The target was RNA 2',3'-cyclic phosphodiesterase from Ilumatobacter.

Target sequence: MARLFLAVWPPDHVVEMLGGLPRKDQRGVRFVPPESWHATLRFLGDANPDEVADALRSASLPAATATVGPAIDMLGTHSLIAPIAGLDELAAAIVNATDGLGTLAPRPTYNGHITVARVKRGAIVRKVVGMLCASSFKVIEVALVESRLHPTGSTYSTLASWPVARAAE

Starting minibinder: DIEAFAREVIARVRAAAARRFTIRSGSMVETQNKFGDPVLTYIFEYQSRRGGPPARLRVEISMALTIADKVEDIVDAIEDDDRARR

Every structure and outcome here was computed, and none was measured.

The first candidate added I2F, I67N and D73F to the starting design, the initial template. Binder Ile2 had rested on target Leu149, Ile67 on target Pro151, and Asp73 had formed a salt bridge with target Arg118. The result was a large predicted loss. No reliable binding pose emerged, so the contacts could not show which mutation was responsible.

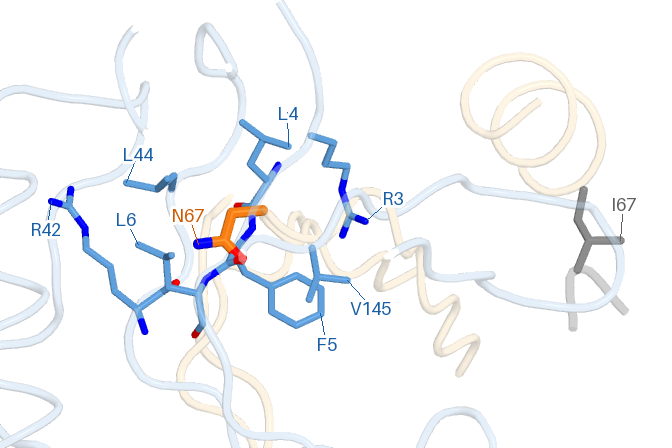
I67N overlaid on the template's pose, with the old side chain gray, the new one orange, and target residues including Arg3, Phe5 and Arg42 blue. Throughout, dashed lines are the polar contacts of just the one model drawn; a bond that most other predictions lack is treated as absent in the text.

F35Y and E72D changed a binder loop residue lying against target Leu75 and Gly76, and a second-helix residue paired with target Lys120. Predicted binding was about the same. Tyr35 kept the packing and hydrogen-bonded to the backbone of target Gly76, while the shorter Asp72 lost the salt bridge. These effects may have cancelled, or both been small.

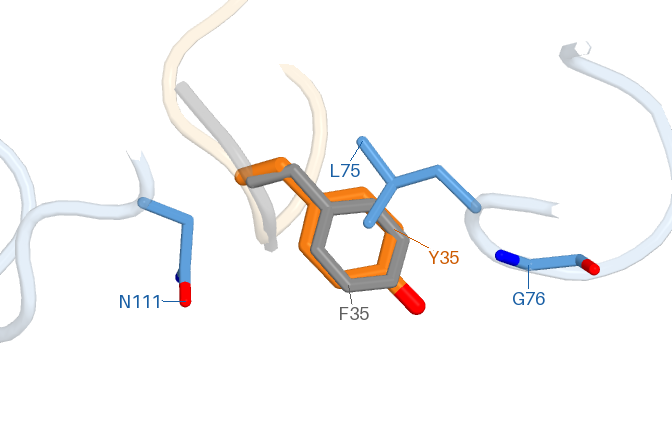
F35Y beside target Leu75, Gly76 and Asn111.

F35W enlarged the same ring, together with A64H at a loop position that had only grazed target Val32 and Gly153. The candidate came out roughly level in the prediction. Trp35 retained the old contacts, and His64 packed against target Val32 and hydrogen-bonded to target Tyr156, yet these additions brought no evident benefit.

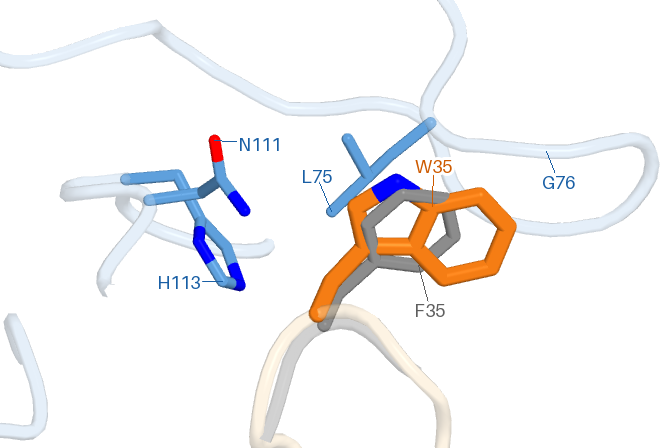
F35W with target Leu75, Gly76, Asn111 and His113.

F35W was then paired with E72D, again altering the contacts with target Leu75, Gly76 and Lys120. The prediction hardly moved. Trp35 also reached target Asn111, Asp72 gave up the salt bridge, and binder Gln32 lost its hydrogen bond to target Ala105. Position 35 appeared to tolerate different aromatic rings.

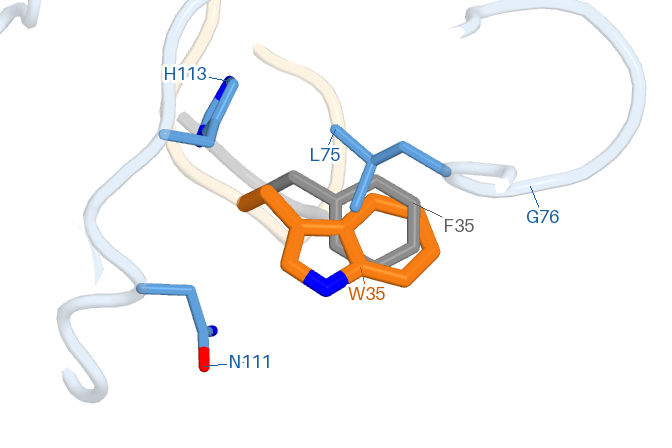
F35W near target Leu75, Gly76 and Asn111.

Q32T, T66L and I67T came next. Binder Gln32, on the first strand, had touched target Phe43, Leu104 and Arg107 and bonded to the Ala105 backbone, while binder Thr66 and Ile67 had met target Thr152 and Pro151. The mutations were predicted to weaken binding greatly, and no dependable pose remained. Threonine may have been too short to replace glutamine, though its effect was not isolated.

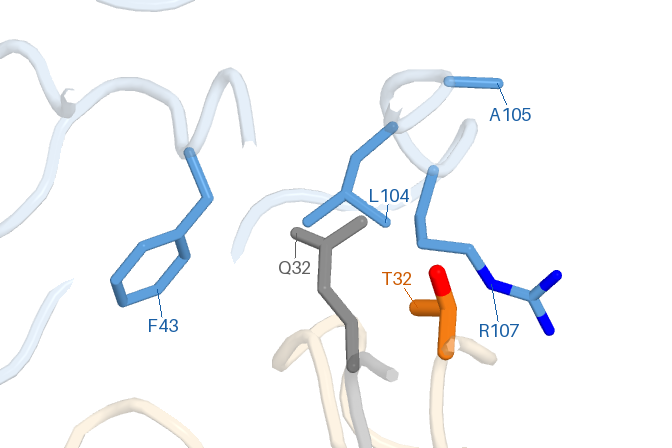
Q32T among target Phe43, Leu104, Ala105 and Arg107.

E30D shortened a first-strand residue that had packed against target Phe43 and formed a salt bridge with target Arg3. Alongside it, D80Y replaced a second-helix residue at the fringe of target Arg121. This candidate came out ahead in the prediction and became the template. Asp30 kept the salt bridge, despite sitting near the like charge of target Asp46, and Tyr80 lay against target Arg121. Binder Phe5, Leu40 and Met63 gained packing, while Asp73 lost its bridge to target Arg118. Either a better-fitting acid or the new ring could have helped.

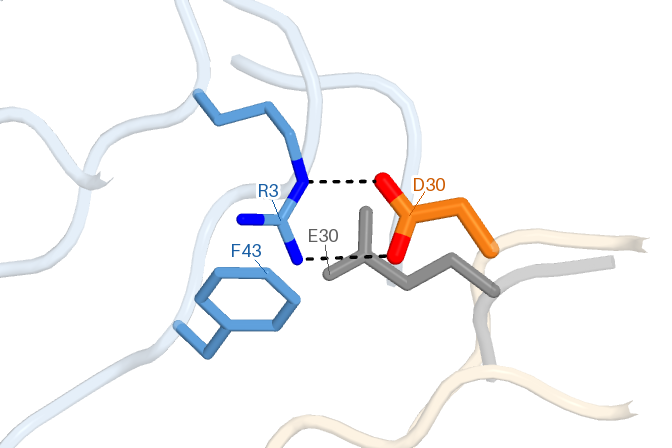
E30D beside target Arg3 and Phe43.

On this template, D30L removed the acid facing target Arg3, T31Q lengthened a residue that had skimmed target Phe43 and Leu104, and T66W enlarged the one on target Thr152. A large predicted loss followed, with no trustworthy pose. Lost charge pairing and crowding of the loop were both plausible causes.

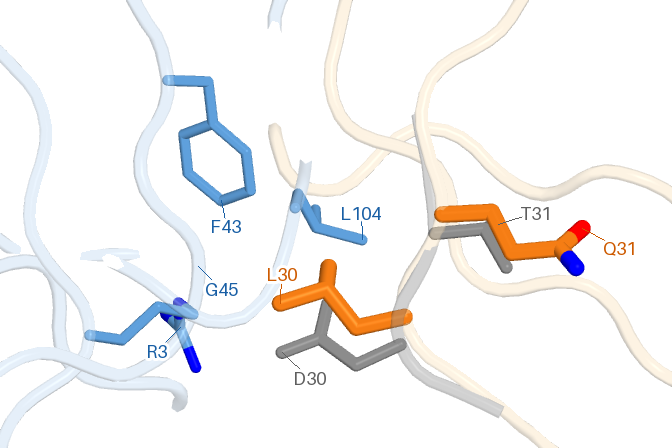
D30L and T31Q with target Arg3, Phe43, Gly45 and Leu104.

L65A trimmed a loop leucine that had leaned on target Arg30 and Arg118, while A77W added bulk where the second helix scarcely met target Arg121. The candidate fell far behind in the prediction and could not be placed reliably. Alanine may have left a gap, or tryptophan may have lacked room.

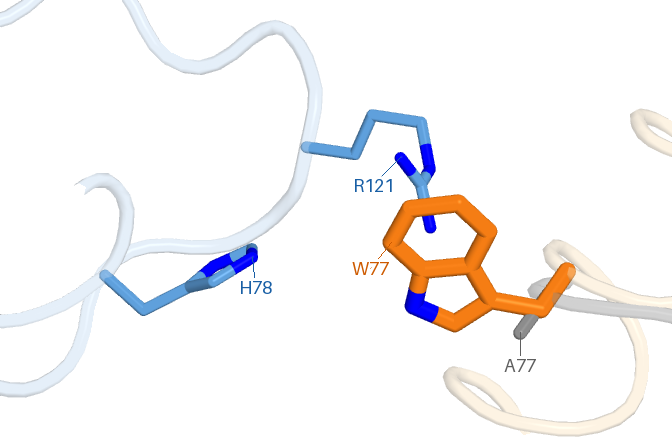
A77W overlaid on the template's pose, with target His78 and Arg121.

F35K and I67V altered the ring on target Leu75 and Gly76 and the isoleucine on target Pro151. Binding was predicted to weaken sharply, and the pose was uncertain. A flexible, charged lysine probably suited that patch less than a ring did, although the smaller valine could also have contributed.

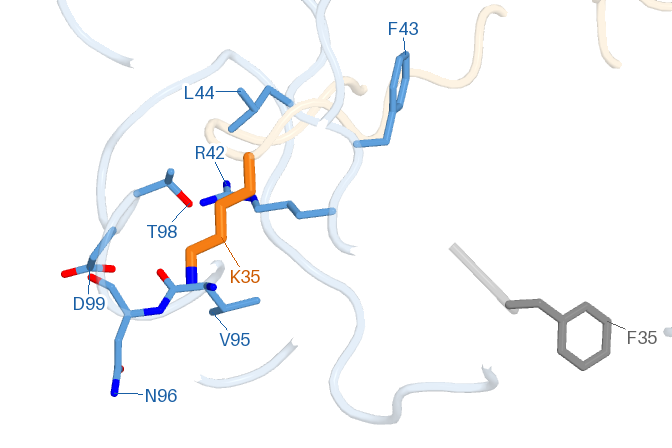
F35K overlaid on the template's pose, with target residues including Arg42, Phe43 and Asp99.

F35R replaced the same ring, accompanied by L40A, whose second-strand leucine had touched target Leu149, and T66I, next to target Thr152. The predicted loss was large, again without a credible pose. Removing nonpolar packing was one possible cause, and added bulk at position 66 another.

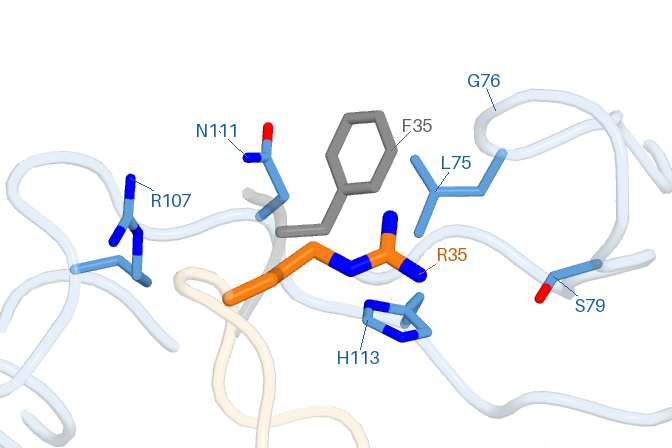
F35R overlaid on the template's pose, with target residues including Leu75, Gly76 and Arg107.

Q32E, N33D and D69E followed. Binder Gln32 had contacted target Ala105 and Arg107, Asn33 had brushed that arginine, and Asp69 had paired with target Arg30. The candidate came out behind in the prediction. Glu69 kept its salt bridge and Asp33 gained one with target Arg118, but Glu32 lost the backbone hydrogen bond to target Ala105. Unlike glutamine, a charged glutamate side chain cannot donate a hydrogen bond, which may have mattered.

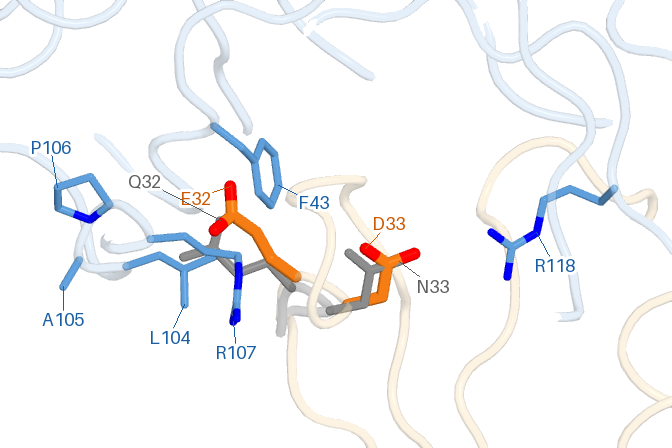
Q32E and N33D with target residues including Phe43, Ala105, Arg107 and Arg118.

M63D and T66S changed the loop before the second helix, while Y80D restored the aspartate facing target Arg121. Binder Met63 had lain against target Arg3 and Leu149, with a backbone hydrogen bond to target Ser154, and Thr66 had touched target Thr152. A large predicted gain made this candidate the template. Asp63 kept the backbone bond and formed a salt bridge with target Arg3, Ser66 stayed on target Thr152, and Asp80 paired with target Arg121. The backbones of binder Ala64 and target Ser154 also became hydrogen-bonded. The acids probably complemented the arginines, and the smaller serine may have let the loop settle closer, but no mutation could be credited alone.

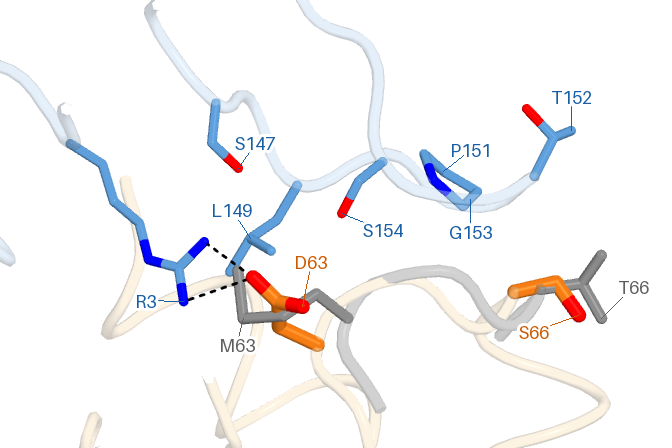
M63D and T66S with target residues including Arg3, Leu149, Thr152 and Ser154.

Q32W and S66I enlarged the binder residue contacting target Leu104, Ala105 and Arg107, and the one on target Thr152. The prediction put this candidate far behind. Trp32 still bonded to target Ala105 and Ile66 still touched target Thr152, but hydrogen bonds from binder Ala64 to target Ser154 and binder Ser62 to target Arg118 disappeared. Extra bulk at either site may have displaced the loop.

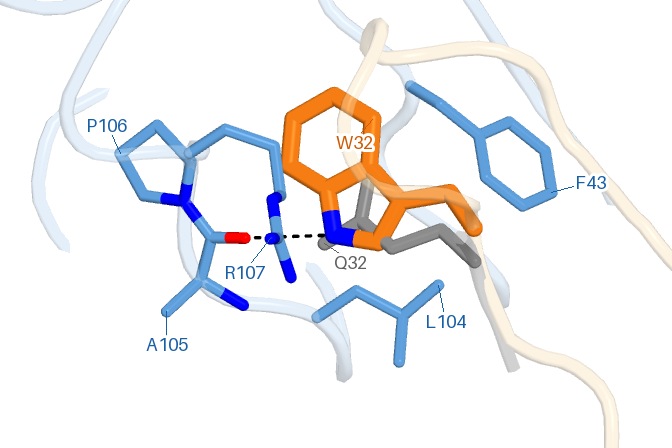
Q32W among target Phe43, Leu104, Ala105, Pro106 and Arg107.

N33S changed a residue in marginal contact with target Arg107, and D73R reversed a charge that by now paired with target Arg30. Together they were predicted to weaken binding. Ser33 remained peripheral, whereas Arg73 reached target Lys120 and the backbone of target Val119. Binder positions 72 and 73 both lost their bridges to target Arg30, suggesting that the charge reversal was costly.

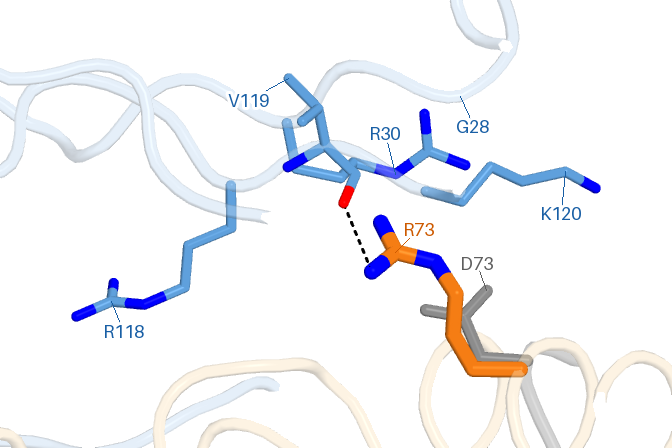
D73R with target Arg30, Arg118, Val119 and Lys120.

D69Y and D73Q neutralized second-helix acids that had both paired with target Arg30. This brought a large predicted loss. Tyr69 still packed against that arginine, but Gln73 hardly reached the target. Binder Glu72 also lost its bridge to target Arg30, and binder Ala64 its bond to target Ser154. The helix had probably shed too much negative charge.

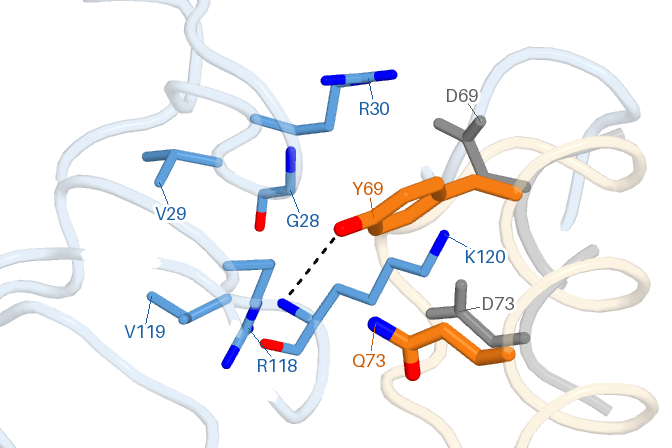
D69Y and D73Q with target Arg30, Arg118, Val119 and Lys120.

D69Y, facing target Arg30, was also combined with F5L, where the first helix rested on target Leu149 and His150. Predicted binding was essentially unchanged, and the template stayed. Leu5 and Tyr69 both preserved the packing, although the salt bridge at position 69 was gone. The preceding loss therefore likely arose from D73Q, or from removing both acids together.

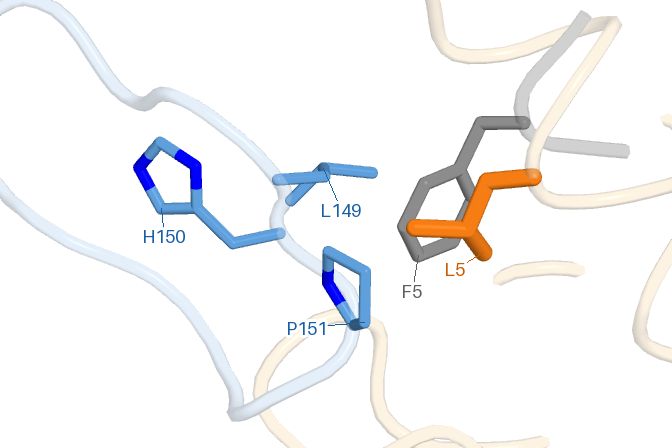
F5L beside target Leu149, His150 and Pro151.

The best design overall carried E30D, M63D and T66S, with position 80 back at its original aspartate. It came out far ahead of the start in the prediction, with a confidently modelled interface.

Final minibinder: DIEAFAREVIARVRAAAARRFTIRSGSMVDTQNKFGDPVLTYIFEYQSRRGGPPARLRVEISDALSIADKVEDIVDAIEDDDRARR

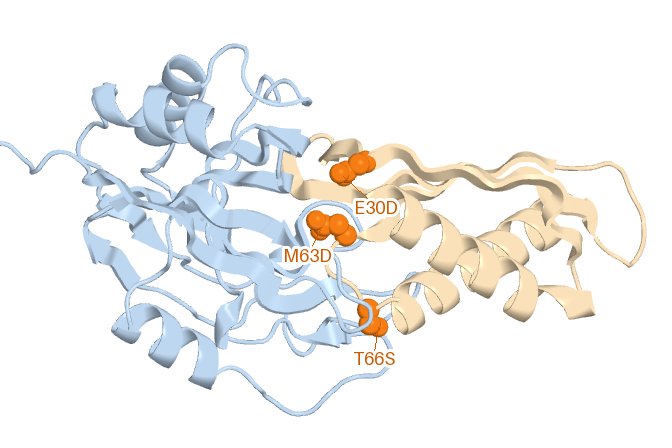
The whole final complex, with the target pale blue, the binder pale orange, and side chains that differ from the start as orange spheres.

Against this target, the predictions favored acids placed opposite basic residues: binder Asp30 and Asp63 at target Arg3, and binder Asp69, Glu72, Asp73, Asp76 and Asp80 along target Arg30, Lys120 and Arg121. Positions 69 and 72 tolerated some change, whereas every candidate that replaced Asp73 fell behind.

They also favored a small residue at binder position 66, with the backbones of Asp63, Ala64 and Ile67 bonded to the target loop running from Pro151 to Ser154. Elsewhere on the binder, they favored an aromatic ring at 35 against target Leu75, glutamine at 32 beside target Ala105, and keeping the nonpolar Leu65 and Ile67. Bulk at 66, positive charge at 35 and loss of the acid at 30 or 73 were the changes to avoid, though each was seen only alongside other mutations.